Engineer: Which surface of the regulatory protein VirG, from Hyphomicrobiales, does this minibinder cover? Here are the sequences.

Target: MALEAAGEEIIGFEDWKLNLSRRQLLDPEGVEVELTTGEFDMLTTFARHAGRVLTRDVLMELTRGRNLEAFDRTIDAQIVRLRRKIETDPKKPQFIKAVRGVGYVFTAKLD

Starting binder: SEKEAYVEELKRLAEELYKETGNKIKIPEKVTLKKVNMLIENANASILANEDDPDVVKKYKILKSIALKLKKILSQ

Analyst: It covers a loop running from Phe71 to Thr74 and the helix that follows, including Asp76, Ala77 and Val80. Target Arg56, Asp57 and Arg100 flank this largely polar patch. The binder's second helix supplies most contacts, helped by its first helix and loops. All structures and effects on binding here are computed estimates, untested by experiment.

Engineer: What does Ala49→Lys, in the binder's second helix, do?

Analyst: It is expected to reduce affinity. Ala49 rests against target Asp76, and although lysine could in principle pair with that acid, the mutant has no reliable modeled placement, so the cause is uncertain.

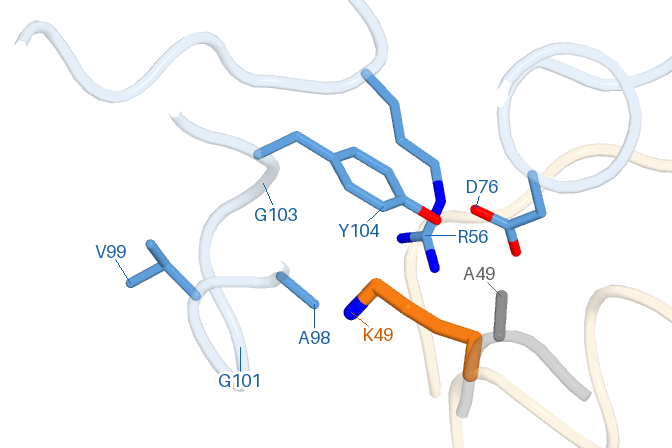
Binder Ala49→Lys near target Arg56, Asp76 and Tyr104, with the old side chain gray, the new one orange and target residues blue. These views use one predicted model apiece and draw its polar contacts as dashes; the discussion ignores those that don't recur across predictions.

Engineer: And Ala49→Asn?

Analyst: Predicted affinity increases, and this mutant becomes the running best. Asn49 hydrogen-bonds to the target's Asp76 backbone, Arg83 and Tyr104, and lies against that tyrosine. Binder Ala45 gains contact with Asp76, while Leu48 loses target Val80. A compact amide can both donate and accept hydrogen bonds, which probably lets it use partners that alanine cannot.

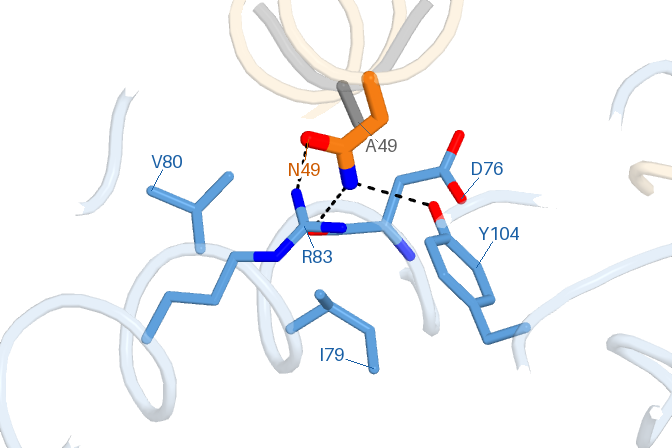
Binder Ala49→Asn with target Asp76, Val80, Arg83 and Tyr104.

Engineer: With Asn49 in place, what about Asn42→Asp in the same helix?

Analyst: It ranks worse. Asn42 hydrogen-bonds to the backbone of target Asp72 and Thr74, and to the Thr74 side chain. Aspartate still touches Thr74 and forms a salt bridge with target Arg73, but those hydrogen bonds disappear, as does binder Glu41's bridge to target Arg81. The new charge pair apparently cannot repay the losses.

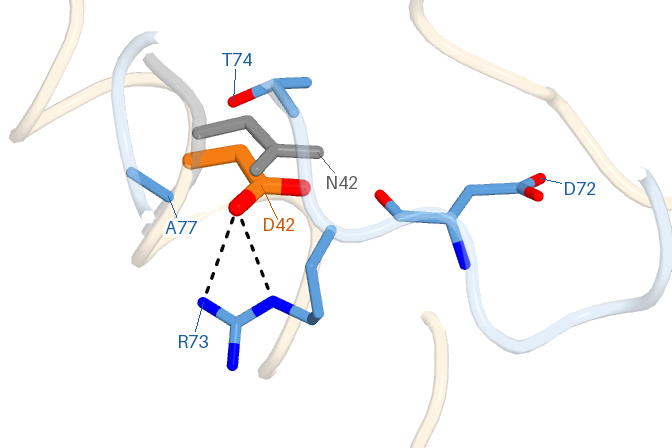
Binder Asn42→Asp with target Asp72, Arg73 and Thr74.

Engineer: How does Ala45→Arg, a helical turn along, fare?

Analyst: It is a far poorer predicted binder. Ala45 sits against target Asp76 and Ala77, and with arginine the complex cannot be modeled with confidence. I infer that there is little room where the helices meet.

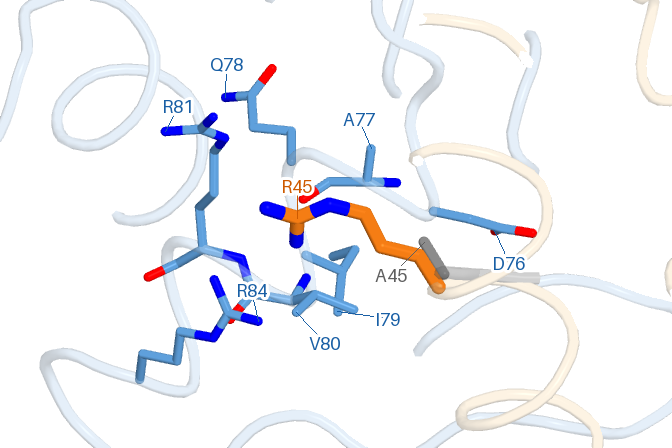
Binder Ala45→Arg, overlaid on the earlier design's pose, with target Asp76, Ala77, Val80 and Arg81.

Engineer: What happens with Asn42→Glu?

Analyst: Predicted affinity decreases sharply. Glutamate keeps hydrogen bonds to target Thr74 and pairs with Arg73, but loses the bond to the Asp72 backbone. Binder Asn23 gains contact with target Asp76, while Ala45 loses it. Like aspartate, glutamate has no side-chain donor for a backbone carbonyl, which may matter, though the contacts do not explain the size of the drop.

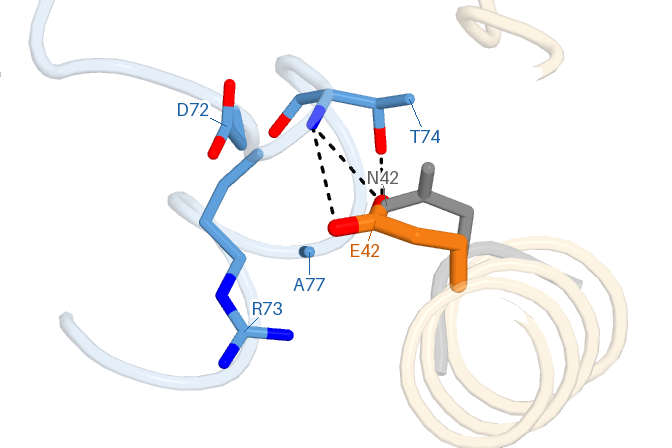
Binder Asn42→Glu with target Asp72, Arg73 and Thr74.

Engineer: And Asn23→Gln, in the loop after the binder's first helix?

Analyst: This substitution is expected to enhance affinity, and it joins Asn49 in the running best. Asn23 only leans on target Arg56. Glutamine keeps that contact, reaches Thr74 and Asp76, and hydrogen-bonds to Asp76 and the Ile75 backbone. The extra methylene seems to bring the amide within reach of these partners.

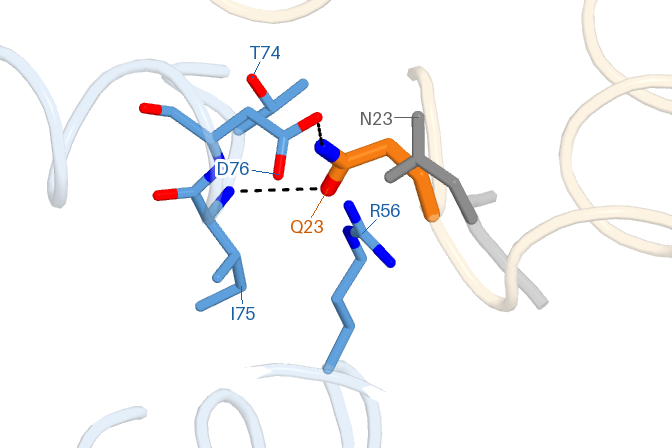
Binder Asn23→Gln with target Arg56, Thr74, Ile75 and Asp76.

Engineer: On that design, what does Asn49→Asp do?

Analyst: It ranks far worse. No dependable pose emerges to preserve Asn49's bonds to target Asp76, Arg83 and Tyr104. The shape is nearly unchanged, so the likely problems are the missing donor and a negative charge close to Asp76.

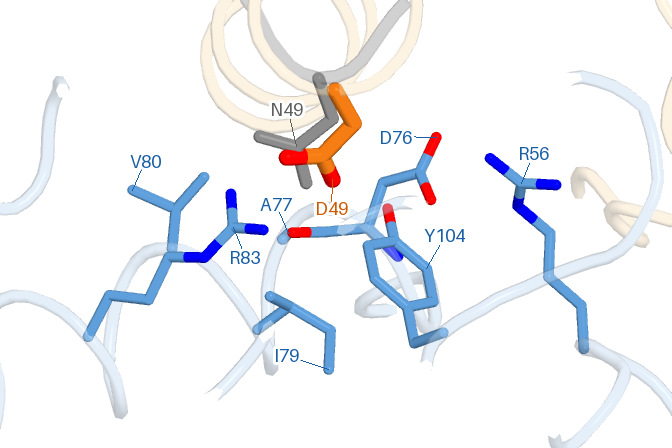
Binder Asn49→Asp, overlaid on the earlier design's pose, with target Asp76, Arg83 and Tyr104.

Engineer: What about Gln23→Phe?

Analyst: The mutant is a much poorer predicted binder, and its placement is uncertain. A phenyl ring cannot replace glutamine's hydrogen bonds to target Ile75 and Asp76, and may be too bulky for this polar spot.

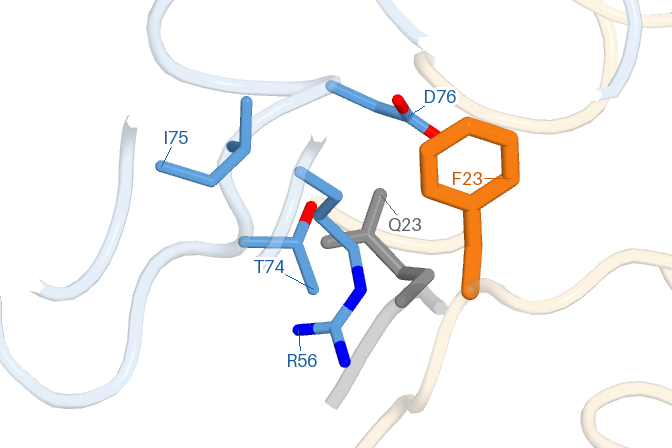
Binder Gln23→Phe with target Arg56, Thr74, Ile75 and Asp76.

Engineer: How does Ala45→Glu compare?

Analyst: It is expected to reduce affinity greatly. In the running best, Ala45 nestles against target Asp76, Ala77 and Val80, whereas glutamate yields no trustworthy arrangement. With both charges faring badly, size is a plausible shared cause.

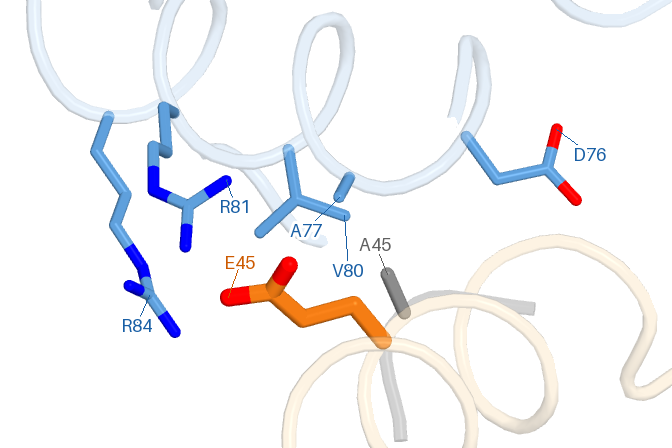
Binder Ala45→Glu with target Asp76, Ala77, Val80 and Arg81.

Engineer: And Asn50→Tyr, further along the second helix?

Analyst: Predicted affinity falls steeply. Asn50 links target Arg56 and Asp76 through hydrogen bonds. Tyrosine bonds to Arg56 and lies against it, but gives up Asp76. Binder Thr21 also loses its backbone bond to Arg56, and Asn49 its bond to the Asp76 backbone, suggesting that the ring unsettles the surrounding network.

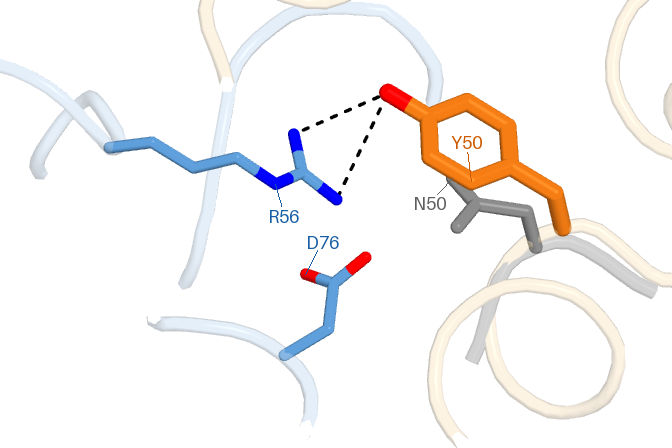
Binder Asn50→Tyr with target Arg56 and Asp76.

Engineer: What does Asp52→Tyr do in the loop beyond that helix?

Analyst: It ranks about the same, so Asp52 stays. The hydrogen bond to target Arg100 uses the binder's backbone and survives, which probably explains the tolerance, although the other contact with Arg100 goes. Elsewhere, binder Tyr18 gains contact with target Asp57, and Lys24 loses target Met60.

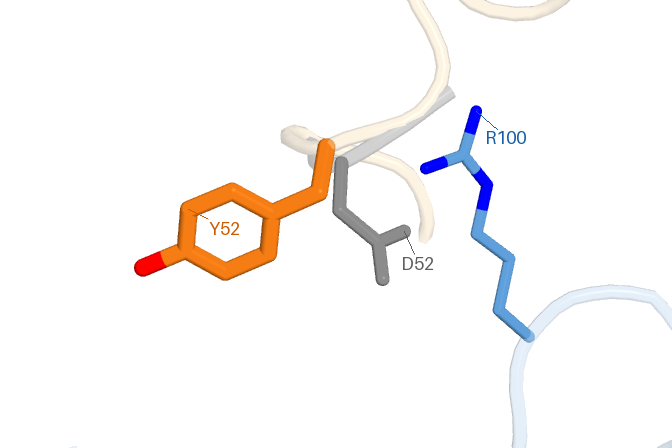
Binder Asp52→Tyr with target Arg100.

Engineer: What about Asn49→Phe?

Analyst: This is a far poorer predicted binder. The ring touches target Arg56, Asp76, Ala98 and Tyr104, but all of the amide's hydrogen bonds vanish. Binder Ala45 also loses target Val80, Ser46 no longer rests against Asp76, and Asn50 loses its bond to Arg56. Broad nonpolar contact seems a poor substitute for a fitted polar group.

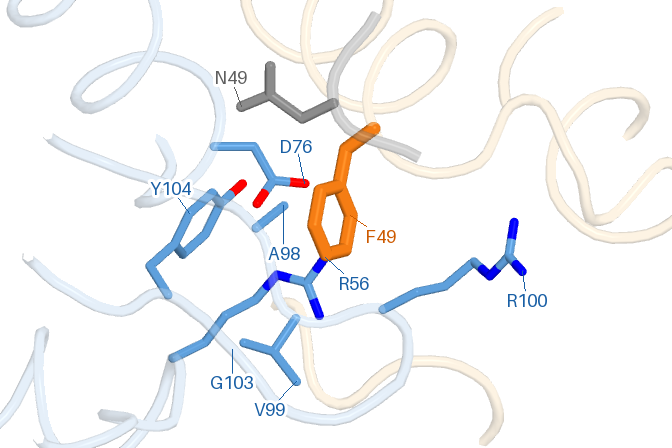
Binder Asn49→Phe with target Arg56, Asp76, Ala98 and Tyr104.

Engineer: And Tyr18→Lys, in the first helix?

Analyst: Predicted affinity is essentially unchanged, and Tyr18 is retained. Its hydrogen bond to target Asp57 becomes a salt bridge, so the two polar contacts appear roughly interchangeable here.

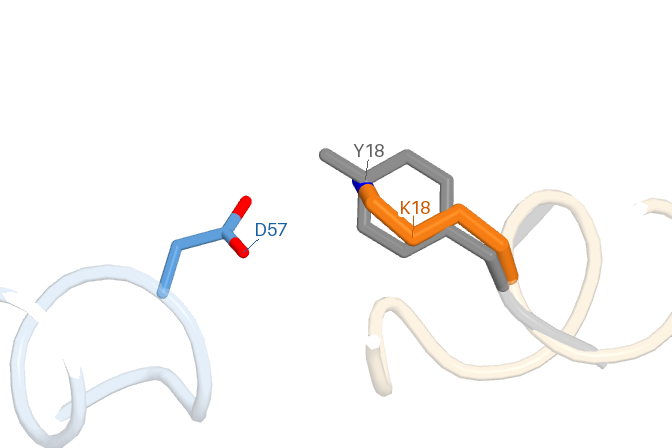
Binder Tyr18→Lys with target Asp57.

Engineer: How does Asn42→Arg fare?

Analyst: It ranks much worse, with no convincing pose to replace Asn42's bonds to target Asp72 and Thr74. Arginine offers donors, but is long and would bring positive charge near target Arg73. Together with the acidic mutants, this suggests the site suits a short, neutral amide.

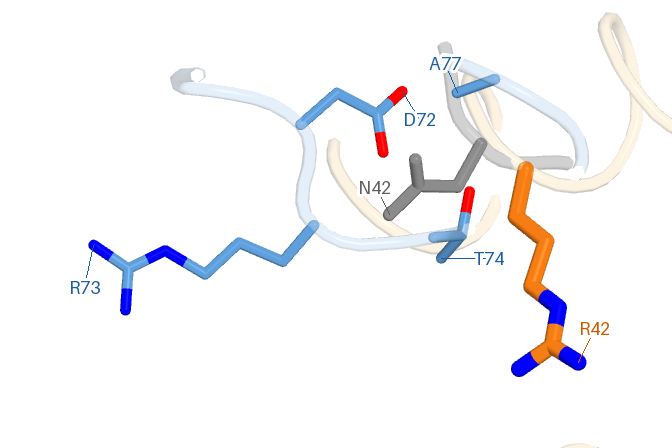
Binder Asn42→Arg with target Asp72, Arg73 and Thr74.

Engineer: What happens with Ala45→Asp?

Analyst: Predicted affinity decreases greatly. Aspartate still touches target Ala77 and Val80 and forms a salt bridge with Arg81, but loses Asp76. Binder Glu41 gives up its own bridge to Arg81, Lys26 its bridge to target Asp72, and Asn42 its contact with Arg73. Even a short charged group seems to disturb this close fit.

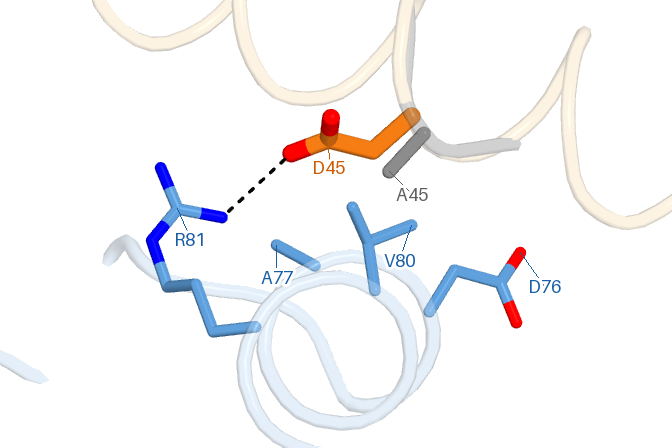
Binder Ala45→Asp with target Asp76, Ala77, Val80 and Arg81.

Engineer: And Ile25→Tyr, in the loop after the first helix?

Analyst: It is expected to reduce affinity. Isoleucine only grazes target Thr74, and tyrosine makes fuller contact. However, binder Lys24 loses target Met60 and Asn50 loses its hydrogen bond to Asp76, perhaps because making room for the ring shifts the interface.

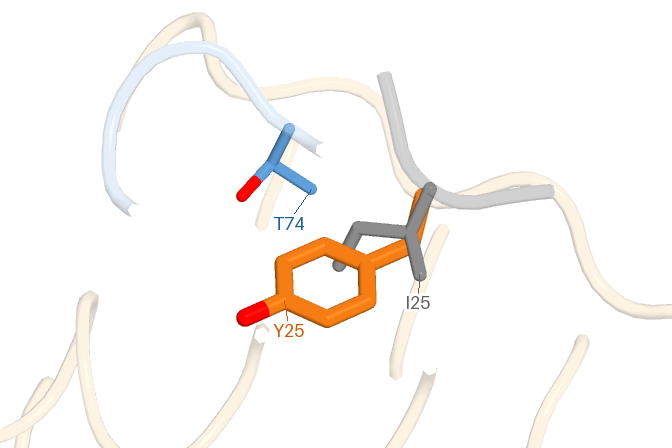
Binder Ile25→Tyr with target Thr74.

Engineer: Which design is best overall?

Analyst: The one carrying Ala49→Asn and Asn23→Gln. It ranks far better than the start, and its interface is predicted with confidence.

Final binder: SEKEAYVEELKRLAEELYKETGQKIKIPEKVTLKKVNMLIENANASILNNEDDPDVVKKYKILKSIALKLKKILSQ

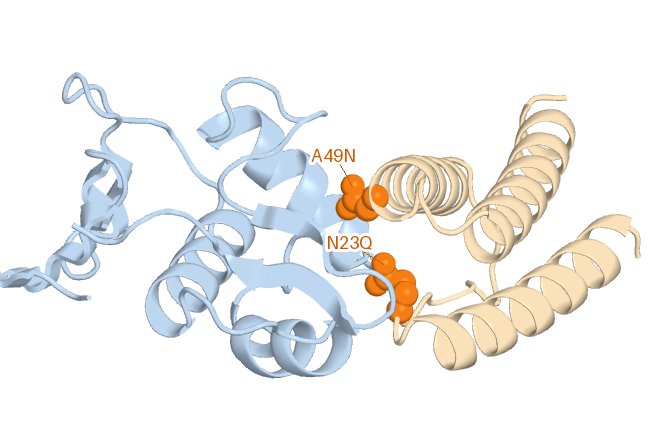
The whole final complex, with the target pale blue, the binder pale orange and the side chains that differ from the start as orange spheres.

Engineer: So what does this target want from a binder?

Analyst: The predictions favor neutral amides of the right length around target Asp76 and the loop before it. On the binder, that means Gln23 reaching Ile75 and Asp76, Asn42 bonding to Asp72 and Thr74, Asn49 joining Asp76, Arg83 and Tyr104, and Asn50 linking Arg56 and Asp76. They also favor a small alanine at binder position 45, against target Ala77 and Val80.

Around this core, binder Lys26, Glu41 and Asp53 form modeled salt bridges, though none is substituted to test its value. Binder positions 18 and 52 each tolerate the alternative tried.

The predictions disfavor charged side chains at binder positions 42, 45 and 49, and aromatic rings at 23, 25, 49 and 50. A new salt bridge or a broader contact is not expected to help here when it costs the existing hydrogen bonds or the close fit between the helices.